Reshaping a minibinder for a WGR domain-containing protein

A tyrosine sits on a strand of the target, a WGR domain-containing protein, offering both an aromatic ring and a hydrogen-bonding hydroxyl. Nonpolar and charged side chains line the strands around it.

The target sequence: MTRPRMIFPKSRDSATSRAESKTDYEIYATYRRTTEGAFVGLLKVVRKTDGRLLFPFAGAPDIGPFDSGREAREAAQRYGENVVTGDLQNPEA

The starting minibinder, 87 residues long: NSAFYDEVKAALHDPALDEEEAEENPFASFLMDLPQEGLRVLRREGIEALLAYARREYSGEEFRRFERQKREFMRRLEAYRARRRAA

The predicted pose of the binder on its target:
């Protein structure tokens, strides 16, 4: 049993129930303008049941470029929704 | 989720921000820079709890950066709230 009297943060997360629906995830989707004037999507996907970061991951593809921030954000959102759907069907894969 | 966090998520997707075509979404910058524990604290307990977490866990320089980002974030959130009240 580790005890978290620590100078730096961290209790370890305890095991929680499996993710059962889309409300067990958080999708943070937005955009950033590139130096060339195009827009790219920015995405972070977190599984709330255990706090695991599902996106970005090593080798994760870029989202873009697009002609507008709205297009970039919407693409990031769609990609995040696909990540969530995939995780619900095959967690830990 | 805290009520504060739910409001922040709504502000993050405000279509007025998309129409501005800014270099980045001001709410997303704050959220994206938070570590996973910070996001969890904000999500579950709200902004005051996140500030307390940051005071305990960040170095002096990290905390000053956090405070600047939080101040700008809150200023922008108040602008969003004002638009909602006027609409």

That tyrosine is the target's Y28. All the structures and effects described here were computed, by predicting each complex and scoring its interface, and none was measured. Each step made one or two mutations in the parent sequence, meaning the best binder so far. The first parent could not be placed on the target with confidence.

Step 1, R40K in the binder's fourth helix, was predicted to be harmless but brought no gain. It exchanged one long, positive side chain for another, and the binder still lacked a reliable placement, leaving no contacts to interpret. The parent sequence stayed.

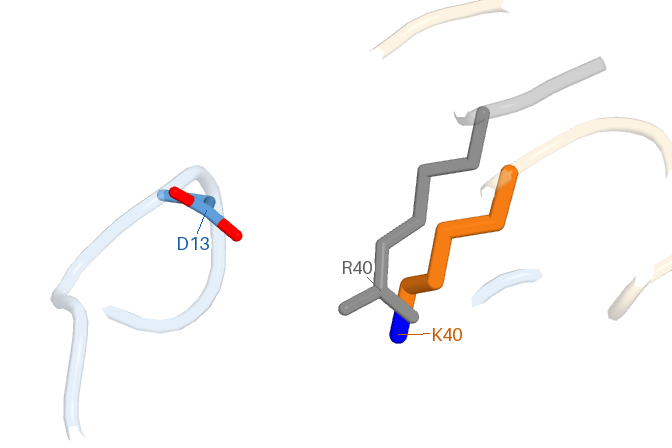
R40K is shown with target D13, with the old side chain in gray, the new one in orange and the target's residues in blue. Only one of the repeated predictions is pictured each time, with dashes for its possible hydrogen bonds; the text counts only contacts that most of the models share.

Step 2 made Q36T in the same helix and outperformed the parent in silico. The binder now took a defined position, with T36 resting against target V46 and L53 and hydrogen bonding to the backbone of target G51. Threonine holds a methyl and a hydroxyl close to the main chain, which probably suited this partly nonpolar spot better than a long, flexible glutamine. Q36T was carried forward.

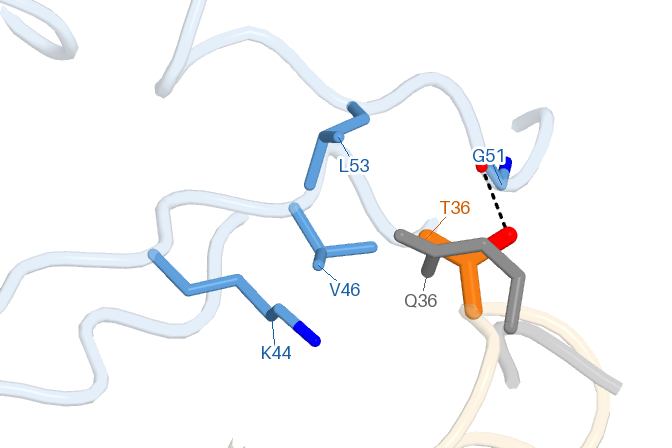
Q36T is shown with target K44, V46, G51 and L53.

In step 3, M32E in the third helix was predicted to be very harmful. M32 had nestled against target Y28, L42 and L43 while its backbone hydrogen bonded to target K44. With glutamate, no dependable pose remained. The likely reason was the cost of taking a charge out of water and pressing it against a largely nonpolar patch. Methionine stayed.

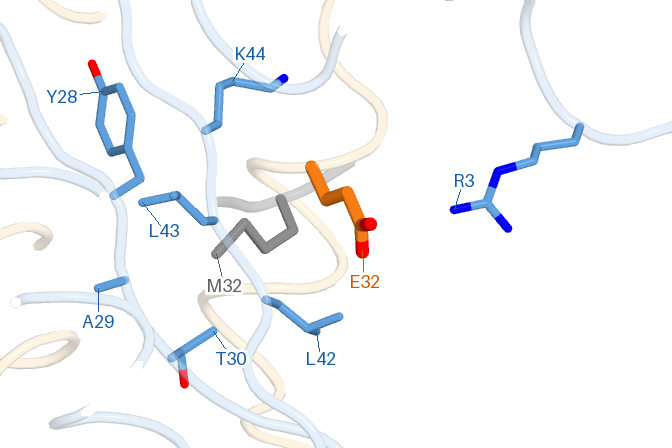
M32E appears among target residues including Y28, T30, L42, L43 and K44.

Step 4, K9L in the first helix, was about level with the parent by the score. K9 had formed a salt bridge with target E26, hydrogen bonded to the backbone of target I27 and leaned on target Y28. Leucine simply lay against E26 and Y28, and binder R43 lost its contact with E26. Nonpolar packing apparently made up for the polar bonds, but no more, and the mutation was not kept.

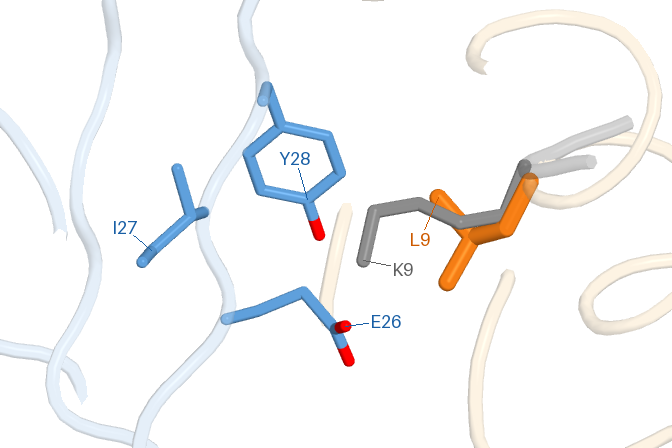
K9L is shown beside target E26, I27 and Y28.

Step 5 paired L12V in the first helix with P15I in the second, and it badly underperformed in silico. L12 had touched target Y28 and T30, while P15 only grazed target R73. The variant could not be positioned reliably and was dropped. Valine may have been too short to reach the strand, or losing proline may have altered the local backbone.

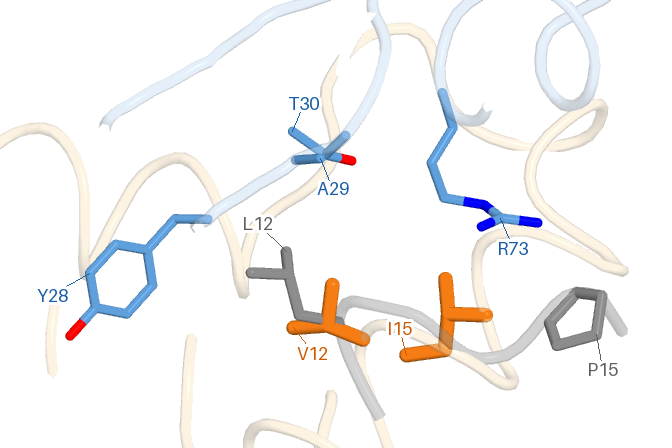
L12V and P15I are laid onto the earlier design's pose, with target Y28, A29, T30 and R73.

Step 6, with D18S in the second helix and N25Y in a loop, was inferior by the score. D18 had lain against target Y31, R70 and R73, forming a salt bridge with R73, whereas N25 only brushed target T30 and Y31. The variant's placement was uncertain. Losing a negative charge beside the arginines was a plausible cause, though the bulky tyrosine may also have mattered. Neither mutation was kept.

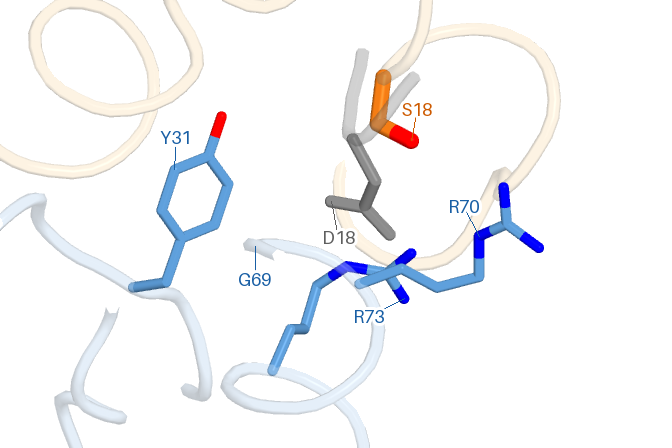
D18S is shown with target Y31, G69, R70 and R73.

Step 7 combined K9M in the first helix with S29P in the third and was predicted to be helpful. Like leucine before it, M9 gave up lysine's polar bonds and rested on target E26 and Y28. Position 29 made no lasting target contact in either form. Binder M32 exchanged packing against target Y28 for target K44, and binder R43 drew away from E26. Methionine's flexibility or proline's stiffening of the backbone might have helped, but their effects could not be separated. Both entered the parent sequence.

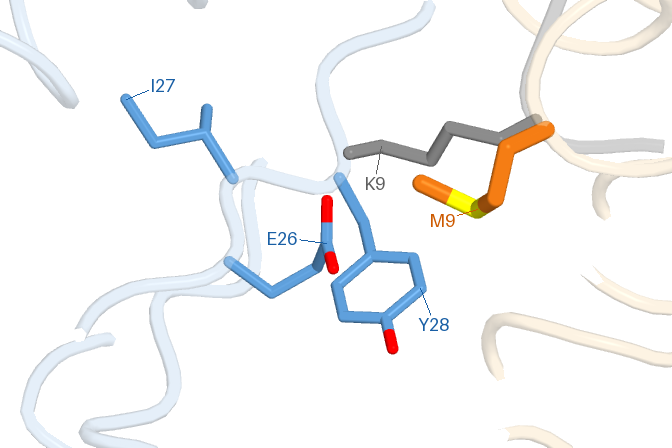
K9M appears next to target E26, I27 and Y28.

In step 8, E24R in a loop and R43L in the fourth helix were together far inferior by the score. E24 had only skimmed target Y31 and R32, and R43 had lain against target K48 despite their shared positive charge. Removing that repulsion might look attractive, yet the variant had no trustworthy pose. The contacts did not explain why, and the pair was discarded.

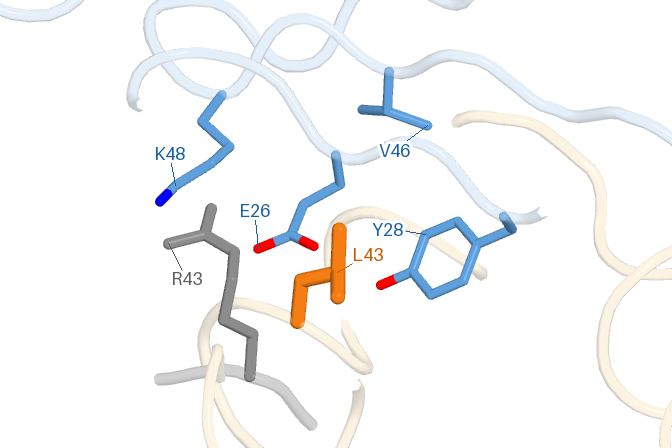
R43L is shown with target E26, Y28, V46 and K48.

Step 9 introduced D18Y in the second helix and A22F in the following loop, and it underperformed in silico. Y18 still met target Y31, R70 and R73 but could not form the salt bridge. F22 gained a backbone hydrogen bond to Y31, and binder N25 and M32 added contacts. However, binder L17 and E21 lost their backbone bonds to Y31, as did binder E23 to target R33. The gains apparently did not repay these losses, and the parent stood.

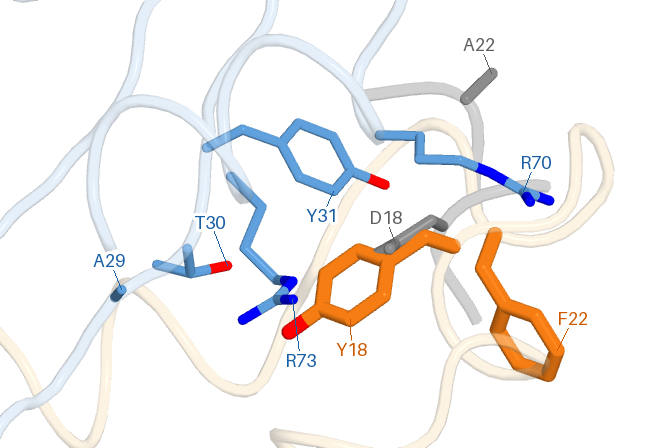
D18Y and A22F are shown with target A29, T30, Y31, R70 and R73.

Step 10, K70Y with A79E in the sixth helix, was superior by the score. Neither position engaged the target consistently, before or after, but binder H13 gained a hydrogen bond to the backbone of target A29. The benefit was presumably indirect, perhaps through how the helices settled together. Both mutations were carried forward.

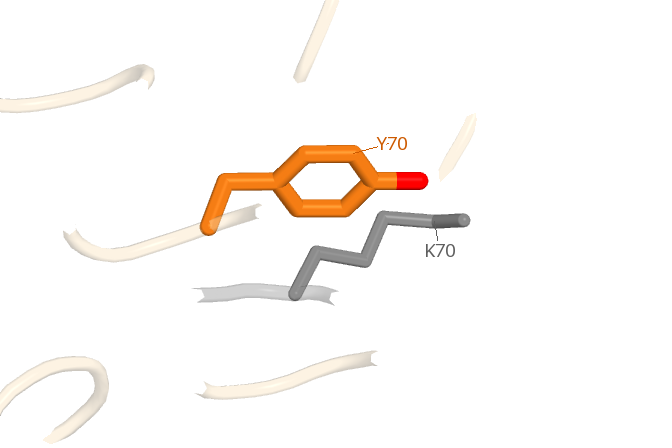
K70Y is shown with no target residue close enough to draw.

Step 11 joined L17M in the second helix to E57F in the fifth and was predicted to be strongly harmful. M17 preserved the backbone hydrogen bond to target Y31, and F57 reached target P9. Meanwhile, binder H13 lost its bond to target A29, binder D18 its contact with Y31, and binder E23 its salt bridge with target R33. A new outlying contact seemed a poor trade for established ones, and the pair was dropped.

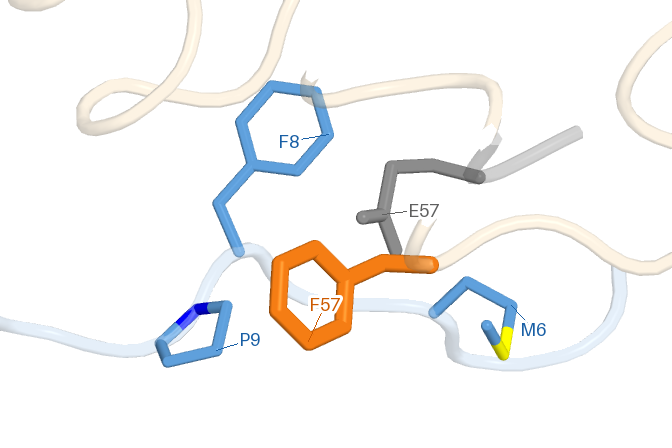
E57F appears with target M6, F8 and P9.

In step 12, N1P at the binder's amino terminus and V8A in the first helix outperformed the parent in silico. Neither position had a persistent contact with the target, and binder M32 stopped packing against target K44, so the contacts did not account for the gain. Alanine favors helices more than valine does, which offers one untested explanation. Both mutations joined the parent sequence.

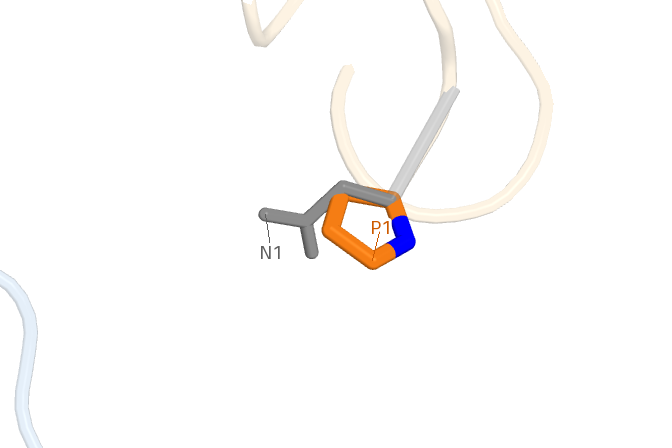
N1P is shown with no target residue within drawing distance.

Step 13 made D18Y in the second helix and L39Q in the fourth, and the result was inferior by the score. Y18 touched target Y31 and hydrogen bonded to target R73 in place of the salt bridge. Q39 kept leucine's contact with target Y28 and added a hydrogen bond to target K44. Binder E24 and N25 gained contacts, but binder E21 lost its backbone bond to Y31 and binder M32 left target T30. The pair was not kept. Every replacement of D18 had fared worse, suggesting that its charge mattered, although none was tested alone.

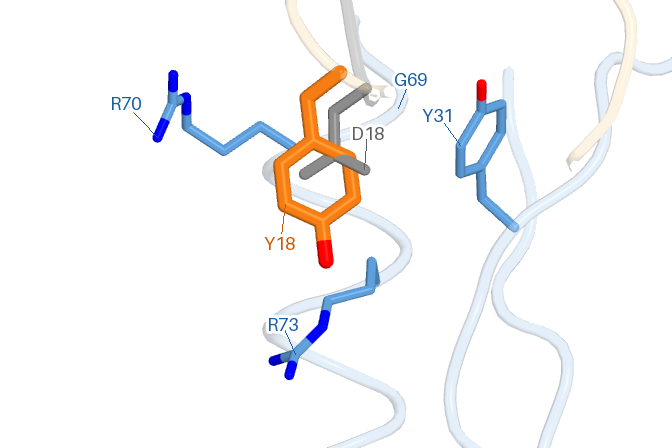
D18Y is shown beside target Y31, G69, R70 and R73.

Step 14, Y5L with H13E in the first helix, was predicted to be harmful. Y5 had hydrogen bonded to target E26 and Y28, which leucine, shorter and lacking a hydroxyl, scarcely reached. Glutamate could not replace histidine as a likely donor to the backbone of target A29, and it only brushed target I27 and R73. Binder T36 also lost touch with target V46. New contacts elsewhere with target K44 and E26 evidently fell short of compensating, and the parent remained.

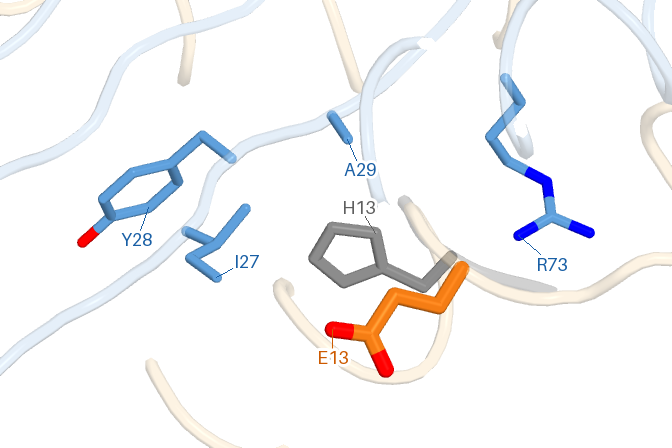
H13E is shown with target I27, Y28, A29 and R73.

Step 15 placed T36L and R43D in the fourth helix and underperformed by a wide margin in silico. L36 touched target I7 and L53 but gave up threonine's contact with target V46 and its hydrogen bond to target G51. D43, though opposite in charge to target K48, hardly reached it. The missing hydroxyl and the shorter reach could each have contributed, and both mutations were set aside.

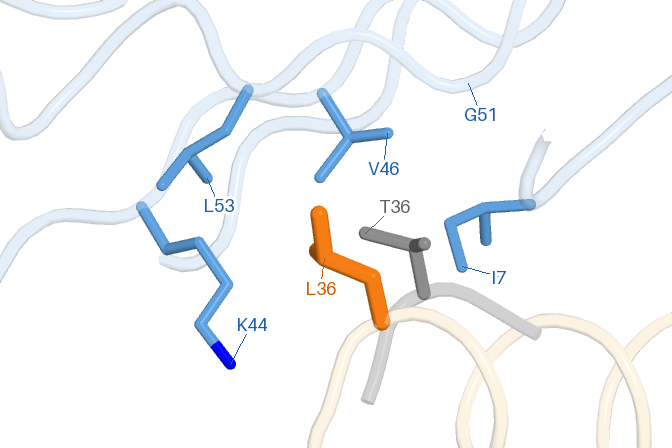
T36L appears with target I7, K44, V46, G51 and L53.

In step 16, E23W in a loop and R43W in the fourth helix were far inferior by the score. The tryptophans still lay against target R33 and K48, respectively. But the main-chain hydrogen bond between binder position 23 and R33 disappeared, along with that from binder E21 to target Y31. The added bulk may have pulled the loop out of line with the target strand. The parent was retained.

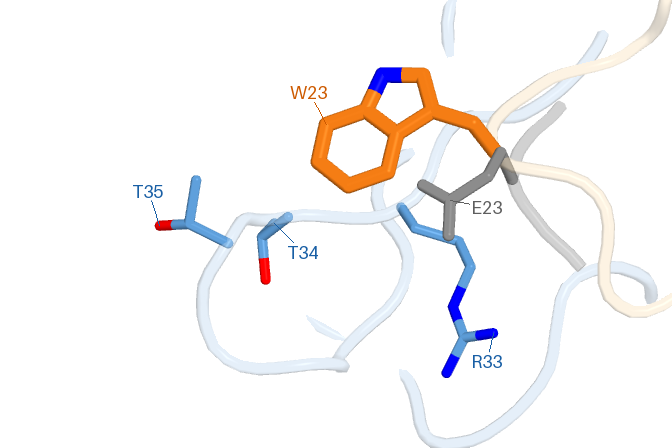
E23W is shown next to target R33, T34 and T35.

Step 17, H13D in the first helix with M32Q in the third, was predicted to be severely harmful. The binder shifted on the target, and D13 formed a salt bridge with target R73 instead of the bond to target A29. M32 had spanned target Y28, T30, L42 and L43 and made a backbone bond to target K44, whereas glutamine kept only L42. Binder Y5 lost its hydrogen bonds, although binder N25 gained some. As with M32E, a polar residue probably suited this patch poorly, but H13D may have shared the blame. Neither was kept.

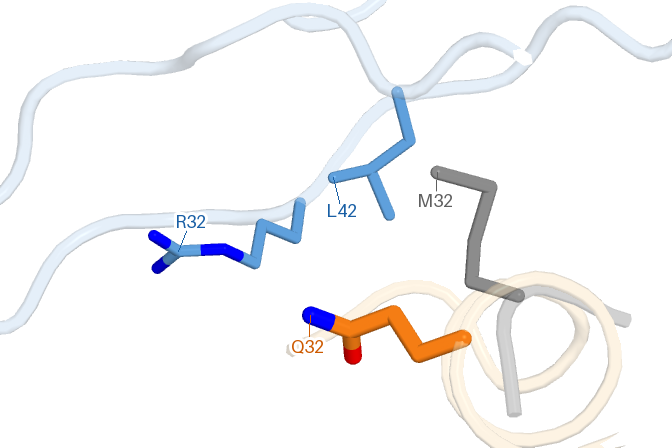
M32Q is shown with target R32 and L42, with the old binder laid onto the new pose.

The best design overall came from step 12 and carried N1P, V8A, K9M, S29P, Q36T, K70Y and A79E. It was far superior to the start by the score, and its interface was predicted with confidence.

The final sequence: PSAFYDEAMAALHDPALDEEEAEENPFAPFLMDLPTEGLRVLRREGIEALLAYARREYSGEEFRRFERQYREFMRRLEEYRARRRAA

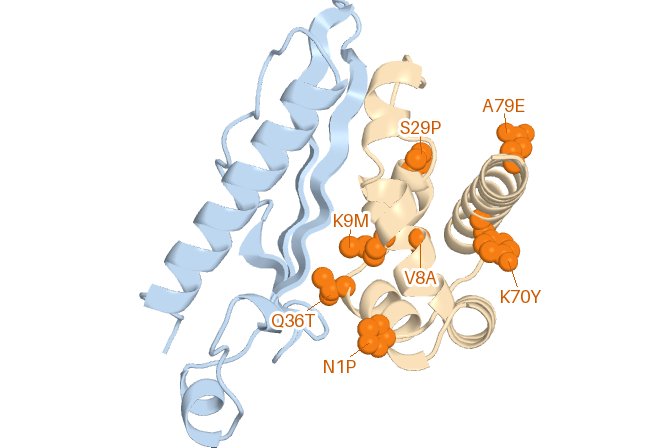
The whole final complex shows the target in pale blue and the binder in pale orange, with side chains that differ from the start as orange spheres.

The predictions favored a binder that covers target Y28 with nonpolar side chains, here M9, L12, M32 and L39, and hydrogen bonds to target E26 and Y28 through a tyrosine at position 5. The clearest evidence came from single mutations. Binder position 36 favored a small threonine that meets target V46 and L53 while bonding to the backbone of G51. Position 32 strongly favored methionine over glutamate against target L42 and L43, whereas position 9 accepted lysine or leucine about equally.

Paired mutations gave less certain support for a negative D18 beside target R70 and R73, for H13 bonding to target A29, and for leaving R43 beside target K48. The favored model also had a salt bridge from binder E19 to target R70 and backbone hydrogen bonds from binder L17, E21 and N25 to target Y31, from binder E23 to target R33, and from binder M32 and L34 to target K44. The predictions argued against polar residues at position 32, bulky aromatics in the binder's 22 to 25 loop, and new contacts gained at the cost of those backbone bonds.